The target is a transcription regulator PadR N-terminal domain-containing protein from Amycolatopsis.

Target sequence: MRSTREMRKLAAVLLAGTAEARFYGDDLRRATHVHRRRLYPLLTLLLERGWLTDGWDGPAPAEPKRYFVLTDVGRRELARP

Starting antibody Fv, numbered sequentially along each chain (H: marks heavy-chain residues, L: light-chain residues, and target residues have no prefix): VH: EVKLEESGGGLVQPGGSLKLSCAASGFTISDYSMSWVRQTPDKRLELVAATFGDRGTTYYPDSVKGRFTISRDRAKNTLYLQMSSLKSEDTAMYYCTRGSRYYSTRFAYWGQGTLVTVSA VL: DIVMTQSQKFMSTSVGDRVTVTCKASQNVYMFLAWYQQKPGQSPKGLIYSATFRLSGVPDRFIGSGSGTDFTLTISNVQSGDLAEYFCQQAFTVPFTFGAGTKLELK

The two are predicted to dock like this:
């Protein structure tokens, strides 16, 4: 796959987190050095596969902010050699 | 089967209050993000209240903030919208919605709607 | 707020035709774009999520495409049951906002 390098970068960041880790889009972009235009399609693919879930943090008064969580299935699949 | 059934709509005077209910079946409401979306007479759709994620964080747009409150009753598996200080522009069909397991699909399931009419 | 613009309020078509409904976002929403169908007298129904993915039970003649600010919903082999109003909605940031709708009518 043409995006294997970028997927490996994203997987490394996701796998480094705890089971409960919440990943924010800007943090993922900075940690992976993957451009937003390429990062968000990868995140969408992982959401569709059920390898990520998303949610929103939002204590008032701040606007809710989207985060991603690696699922048990996603952790297993991304860890495969 | 996912089912959402709204009730509690009706005719109310400006400044009045109304409480909408959404009875949910086929799933547990605390496991999903839930929302109220309204459709005004000109058919425009607007999110008016939402719950988010496992923490139950709420969101309201400026148009209803301070006047509307979303809440849920876990025992009855029911979502509520408490509306106060109602205005004529709040006249709309109010829909209860649930997201899918993908979360990016916030309005995957819609109830039949309940009509709220605010007029003097 | 992100403004979602559906420039065509009405579109006329015939059974068997191919139609394309357009949607523009006022700023980049990446792939976080959904489409809804509302038939006369009914509540809206989810159709497409994440710009291109069909919800369960949606026929494959409904094709979502686009990213960033420009999105389309293409309906191939239009059937009488597809005569409805179609709304786009950005799911990138709150408030989640909808287009004003495009009504598909029979010629």
């Amino acid at each position: 796959m043409r995006s294997t390098r970028e997927m490996r970068k994203l997987a490394a960041v996701l796998l480094a987190g705890t089971a409960e880790a919440r990943f924010y889009g800007d943090d993922l972009r900075r940690a992976t050095h993957v451009h937003r235009r390429r990062l968000y399609p990868l995140l969408t693919l992982l959401l569709e596969r059920g390898w990520l879930t998303d949610g929103w943090d939002g204590p008032a008064p701040a606007e809710p902010k989207r985060y991603f969580v690696l699922t048990d299935v996603g952790r297993r699949e991304l860890a495969r050699p | 089967e996912v089912k959402l059934e709204e009730s509690g709509g009706g005719l109310v005077q400006p400044g009045g209050s109304l409480k909408l209910s959404c009875a949910a079946s086929g799933f547990t409401i605390s496991d999903y993000s839930m929302s109220w979306v309204r459709q005004t007479p000109d058919k425009r759709l607007e999110l008016v209240a939402a719950t988010f994620g496992d923490r139950g964080t709420t969101y309201y747009p400026d148009s209803v903030k301070g006047r509307f409150t979303i809440s849920r009753d876990r025992a009855k598996n029911t979502l509520y919208l408490q509306m106060s200080s109602l205005k004529s522009e709040d006249t709309a069909m109010y829909y209860c919605t649930r997201g899918s397991r993908y979360y990016s699909t916030r309005f995957a399931y819609w109830g039949q709607g309940t009509l709220v009419t605010v007029s003097a | 707020d992100i403004v979602m613009t559906q420039s065509q309020k009405f579109m006329s078509t015939s059974v068997g035709d191919r139609v394309t409904v357009t949607c523009k976002a006022s700023q980049n929403v990446y792939m976080f774009l959904a489409w809804y169908q509302q038939k006369p007298g009914q509540s809206p129904k989810g159709l497409i999520y994440s710009a291109t993915f069909r919800l369960s039970g949606v026929p494959d003649r409904f094709i979502g495409s686009g990213s960033g600010t420009d999105f389309t919903l293409t309906i191939s082999n239009v059937q009488s049951g597809d005569l409805a109003e179609y709304f786009c909605q950005q799911a990138f940031t709150v408030p989640f906002t909808f287009g004003a709708g495009t009504k598909l009518e029979l010629k």

All structures and changes in binding described here come from computation, not experiment.

## Round 1: H:T57V

H:T57, in CDR-H2, rests against the target's G58. With H:T57V, predicted binding is essentially unchanged, and the starting design remains the best design so far.

The valine lies against D57 and P64 instead. It has nearly the shape of threonine, with a methyl in place of the hydroxyl, which probably explains why it fits without adding much.

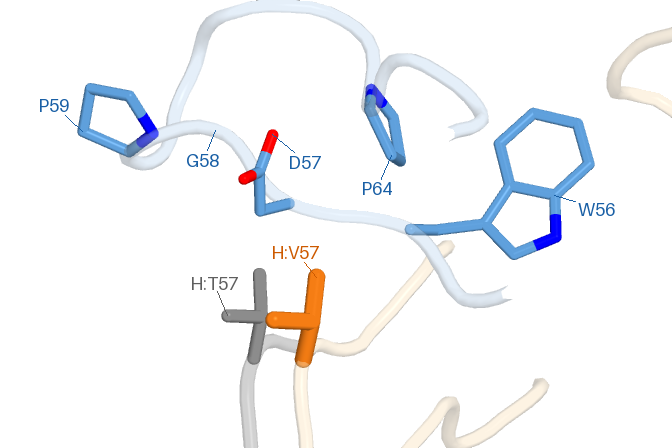
H:T57V near the target's W56, D57, G58 and P64, with the old side chain gray, the new one orange and target residues blue. In every panel, a dashed line is a polar contact in that particular model; the description keeps to bonds found in a majority of the models.

## Round 2: L:F32Y

L:F32, in CDR-L1, sits against Y40 on a target helix and R66 on a strand. L:F32Y scores far below the best design so far and is dropped.

The variant has no reliable predicted binding mode, so its contacts cannot be read. Tyrosine adds only a hydroxyl, which suggests that the tip of this ring has little room or no good polar partner.

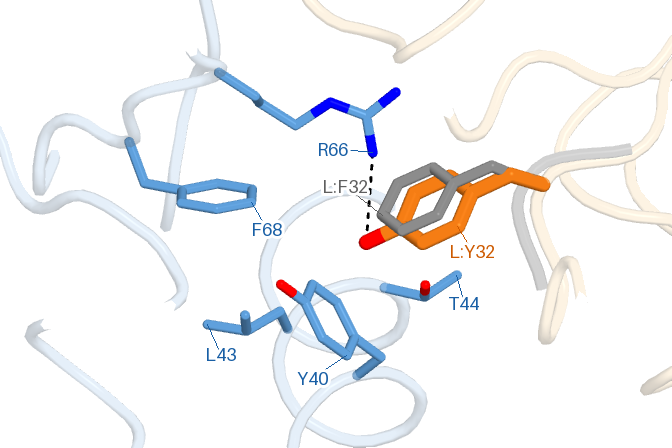
L:F32Y with the target's Y40, L43, T44 and R66.

## Round 3: L:Y30I

Also in CDR-L1, L:Y30 leans on the helix residues R36 and Y40. Replacing it with isoleucine is predicted to be severely damaging, and the tyrosine stays.

Where this variant would sit on the target is uncertain. A flat aromatic ring can lie along both an arginine and another tyrosine, and the shorter, branched isoleucine plausibly cannot cover the same surface.

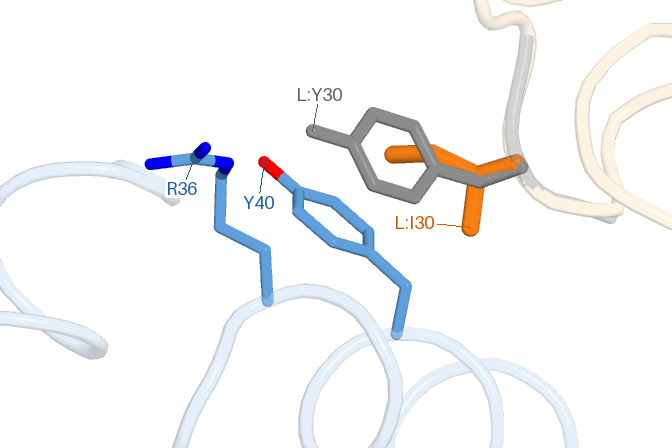
L:Y30I, laid onto the earlier design's pose, beside the target's R36 and Y40.

## Round 4: L:S50H

L:S50, in CDR-L2, only grazes T44. L:S50H scores about level with the best design so far, so it is tolerated but not adopted.

The histidine brushes T44, L47 and D54, while elsewhere H:Y59 loses its contact with P64. There seems to be space for a larger side chain here, though this one finds nothing firm to hold.

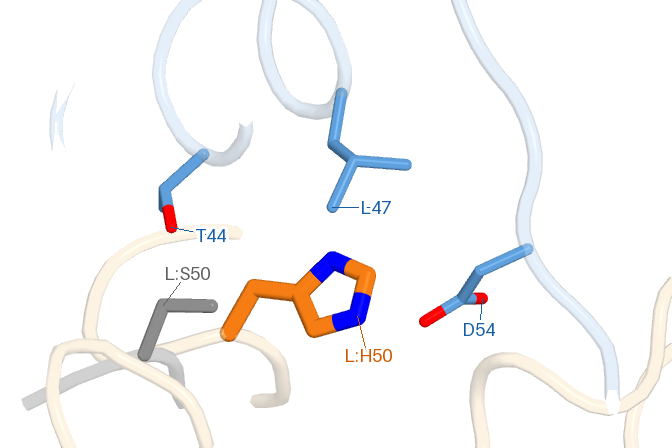
L:S50H with the target's T44, L47 and D54.

## Round 5: L:F53Y

The ring of L:F53, in CDR-L2, lies against the helix residue E48. The L:F53Y variant is a poorer predicted binder and is set aside.

One might expect the added hydroxyl to hydrogen-bond with the glutamate, but no dependable complex emerges to show this. The site may prefer a wholly nonpolar ring, although there are no contacts to confirm it.

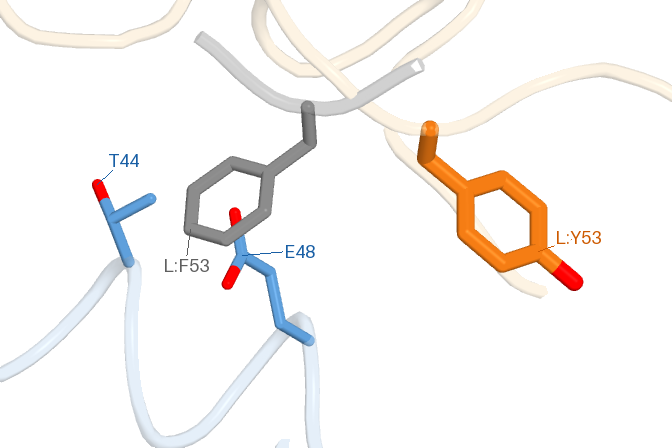
L:F53Y next to the target's T44 and E48.

## Round 6: H:Y59R

H:Y59, in CDR-H2, covers P64 in a target loop. H:Y59R falls far below the best design so far in predicted binding and is discarded.

The variant's placement is unresolved. Aromatic rings stack well on proline, and a flexible, charged arginine may be a poor substitute even with the acidic E63 close by.

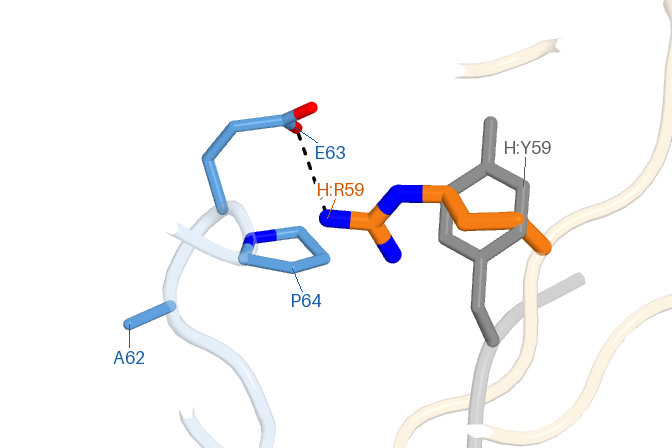
H:Y59R by the target's A62, E63 and P64.

## Round 7: L:F53N+L:T93F

This round changes L:F53, which contacts E48, together with L:T93, a CDR-L3 residue at the fringe of W56. The pair is predicted to be highly damaging, and neither mutation is kept.

No trustworthy binding mode is found. Losing the ring against E48 could be responsible, as could crowding from the new phenylalanine in CDR-L3, and the effects cannot be separated.

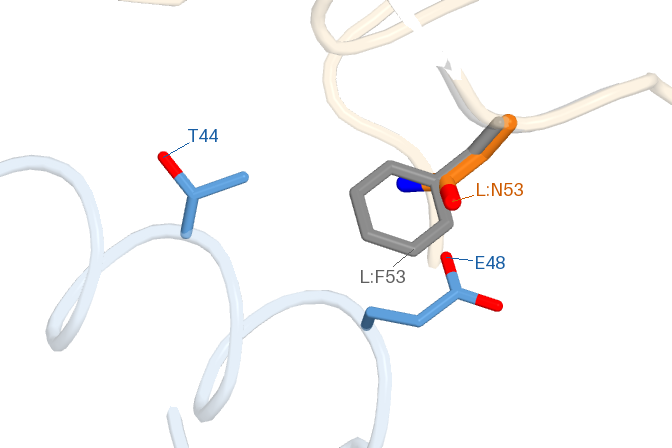
L:F53N, with the variant laid onto the earlier design's pose, near the target's T44 and E48.

## Round 8: L:F92R

L:F92, in CDR-L3, presses against Y40, as L:Y30 and L:F32 do. L:F92R gives a much poorer predicted binder, so the phenylalanine is retained.

The modelled complex is too uncertain to interpret. The mutation removes an aromatic partner of Y40 and brings a positive charge near R66, and either could be costly.

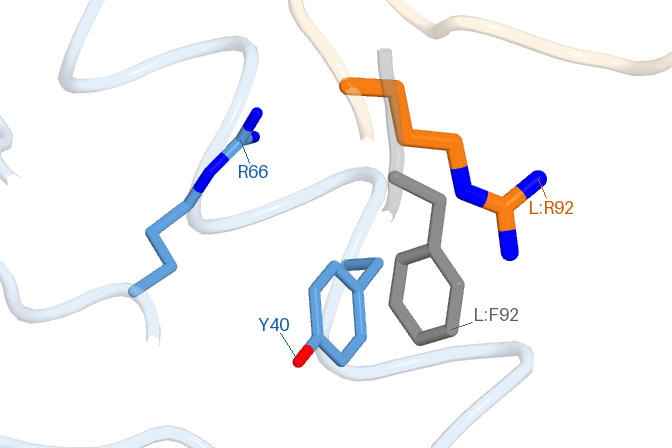
L:F92R alongside the target's Y40 and R66.

## Round 9: H:Y103S

H:Y103, in CDR-H3, makes only slight contact with the strand residue D54. H:Y103S scores above the starting design and becomes the best design so far.

The serine's contact with D54 is just as slight, but L:S50 now rests against E48. Perhaps shedding a bulky ring that contributed little lets the antibody settle more closely. The contacts at the mutated position do not explain the gain.

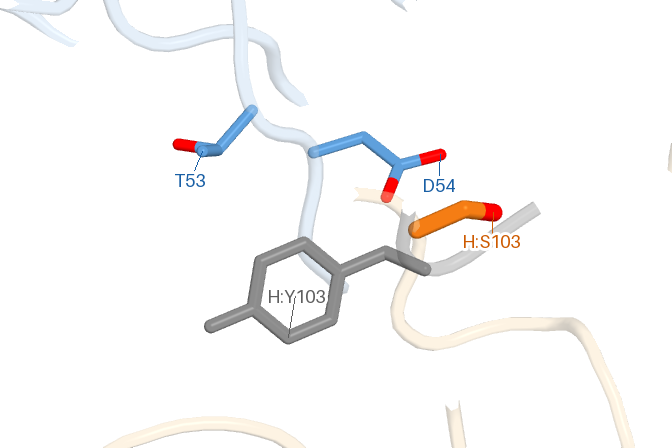
H:Y103S near the target's T53 and D54.

## Round 10: L:F32Y

L:F32Y is now tried on the design carrying H:Y103S, where the phenylalanine still contacts Y40 and R66. It scores below the best design so far and is again rejected.

This time the contacts can be read. The tyrosine keeps Y40 and R66, H:S104 gains a hydrogen bond to D54, and L:V94 loses touch with E63. The hydroxyl shows no hydrogen bond of its own to the target, so an unpaired polar group in a snug site could explain the result on both backgrounds.

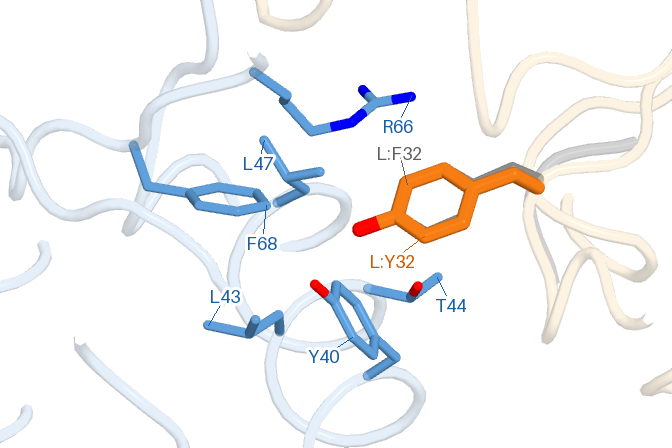
L:F32Y among the target's Y40, L43, T44, L47, R66 and F68.

## Round 11: L:F53T+L:V94G

L:F53 lies on E48, while L:V94, in CDR-L3, touches W56 and E63. Changing them to threonine and glycine is predicted to be very damaging, and both original residues remain.

The variant cannot be placed on the target with any certainty. Both mutations strip away nonpolar surface, and glycine may also loosen CDR-L3, but neither can be singled out.

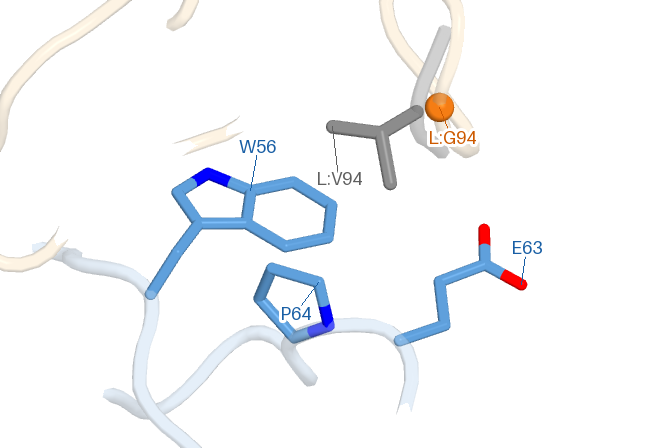
L:V94G, with the variant laid onto the earlier design's pose, by the target's W56, E63 and P64.

## Round 12: H:S103K

H:S103 sits at the edge of contact with D54. H:S103K makes a poorer predicted binder than the best design so far, and serine is kept.

Despite its positive charge, the lysine forms no salt bridge and merely skims D54. H:F52 gains contact with P64, but L:S50 no longer rests on E48. Since serine outscores both tyrosine and lysine, small size seems to matter more here than matching charge.

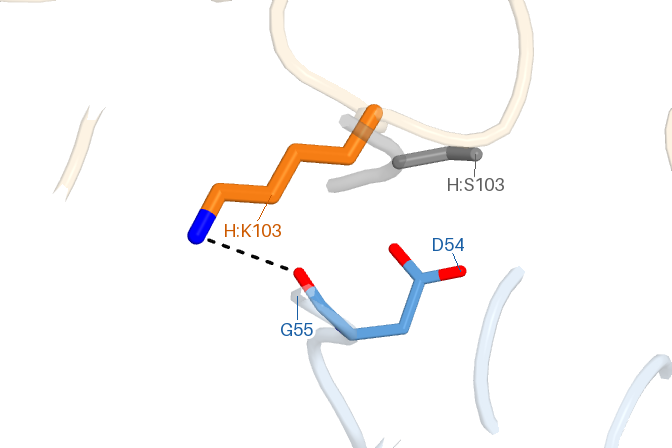
H:S103K next to the target's D54 and G55.

## Round 13: L:V94L

L:V94, which contacts W56 and E63, is changed on its own to leucine. L:V94L is predicted to be advantageous, and the variant takes over as the best design so far.

The leucine lies against W56 and P64, trading a charged neighbor for a nonpolar one. CDR-H3 also engages D54: H:Y102 makes a backbone-to-backbone hydrogen bond with it, and H:S103 and H:S104 hydrogen-bond to it too. Meanwhile the framework residue L:Y49 gives up its hydrogen bond and packing with E48. The longer side chain probably fills the hydrophobic patch better, and the new bonds along the strand may add to the gain.

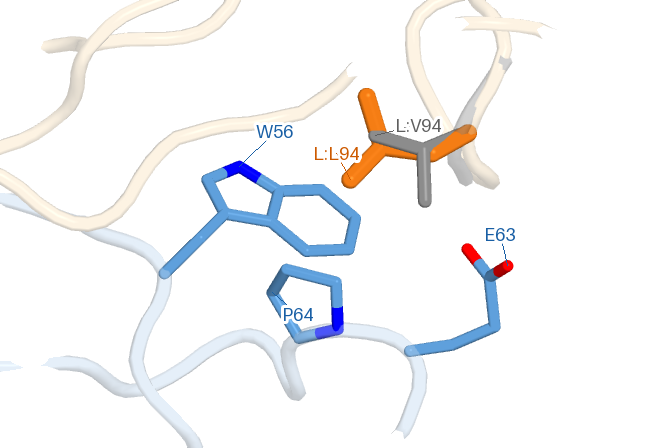
L:V94L with the target's W56, E63 and P64.

## Round 14: H:R101K+L:L55A

H:R101, in CDR-H3, is only marginally in contact with T53, and L:L55, in CDR-L2, has no consistent contact with the target. Together, the mutations score above the best design so far, and both are carried forward.

The lysine remains marginal at T53, the alanine stays clear of the target, and H:S103 loses its hydrogen bond to D54. These contacts do not account for the improvement. An indirect effect on loop shape is possible, and it could come from either mutation or both.

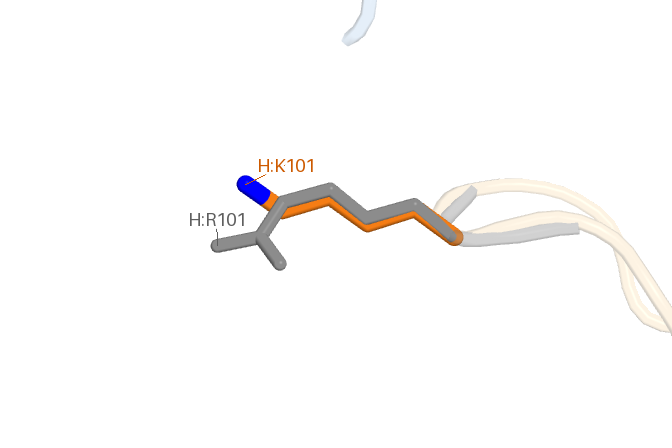
H:R101K, with no target residue close enough to be drawn.

## Round 15: H:D54R+L:S50R

H:D54, in CDR-H2, forms a salt bridge with the target's R22, while L:S50 both hydrogen-bonds to E48 and packs against it. The double arginine variant scores far below the best design so far and is not taken up.

The antibody shifts on the target. H:R54 has no lasting contact, and L:R50 just reaches L47, T53 and the target's D54 instead of pairing with E48. H:F52 picks up P64, H:T57 moves from D57 to G58, H:R55 leaves the vicinity of R22, and L:Y30 loses R36. Reversing the charge that faces R22 is a likely cost, but the lost E48 interactions may matter as well.

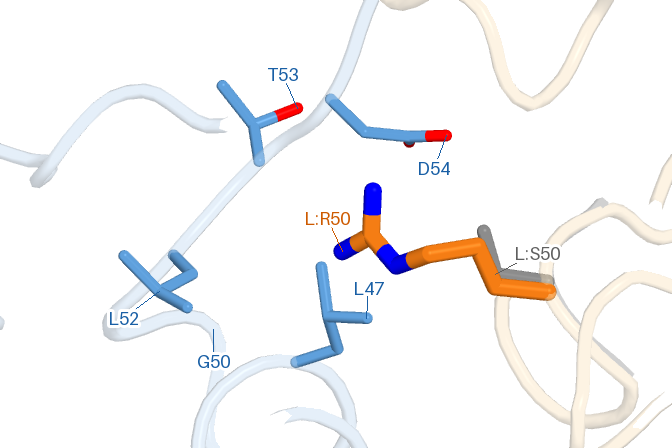
L:S50R, with the old binder laid onto the new pose, near the target's L47, T53 and D54.

## The final design

The best design overall comes from round 14 and carries H:R101K+H:Y103S+L:L55A+L:V94L. It is a far better predicted binder than the starting design, and its interface is modelled with confidence.

Final sequence: VH: EVKLEESGGGLVQPGGSLKLSCAASGFTISDYSMSWVRQTPDKRLELVAATFGDRGTTYYPDSVKGRFTISRDRAKNTLYLQMSSLKSEDTAMYYCTRGSKYSSTRFAYWGQGTLVTVSA VL: DIVMTQSQKFMSTSVGDRVTVTCKASQNVYMFLAWYQQKPGQSPKGLIYSATFRASGVPDRFIGSGSGTDFTLTISNVQSGDLAEYFCQQAFTLPFTFGAGTKLELK

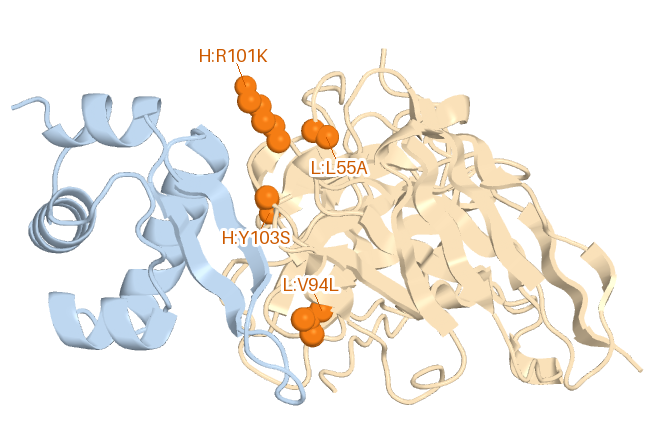
The whole final complex, with the target pale blue, the binder pale orange and side chains that differ from the start as orange spheres.

## What this target wants

The predictions favor aromatic side chains around Y40, supplied by L:Y30, L:F32 and L:F92, with the backbones of L:A91 and L:F92 hydrogen-bonding to R66. Around W56 and the E63–P64 loop they favor hydrophobic coverage: H:F52, L:F96 and L:L94 on the tryptophan, the leucine also reaching P64, and the ring of H:Y59 against the loop.

Polar contacts complete the modelled interface. H:Y102 and H:S104 hydrogen-bond to the target's D54, with a small serine preferred between them. E48 takes a salt bridge from H:R106, a hydrogen bond from L:S50 and packing from L:F53. H:D54 pairs with R22, and H:R55 with D57, although not all of these contacts are tested individually.

The predictions argue against adding a hydroxyl to L:F32 or L:F53, replacing the rings of L:Y30, L:F92 or H:Y59 with the non-aromatic residues tried, and putting a large side chain at H:103. They also discourage adding a positive charge simply because an acidic target residue is nearby.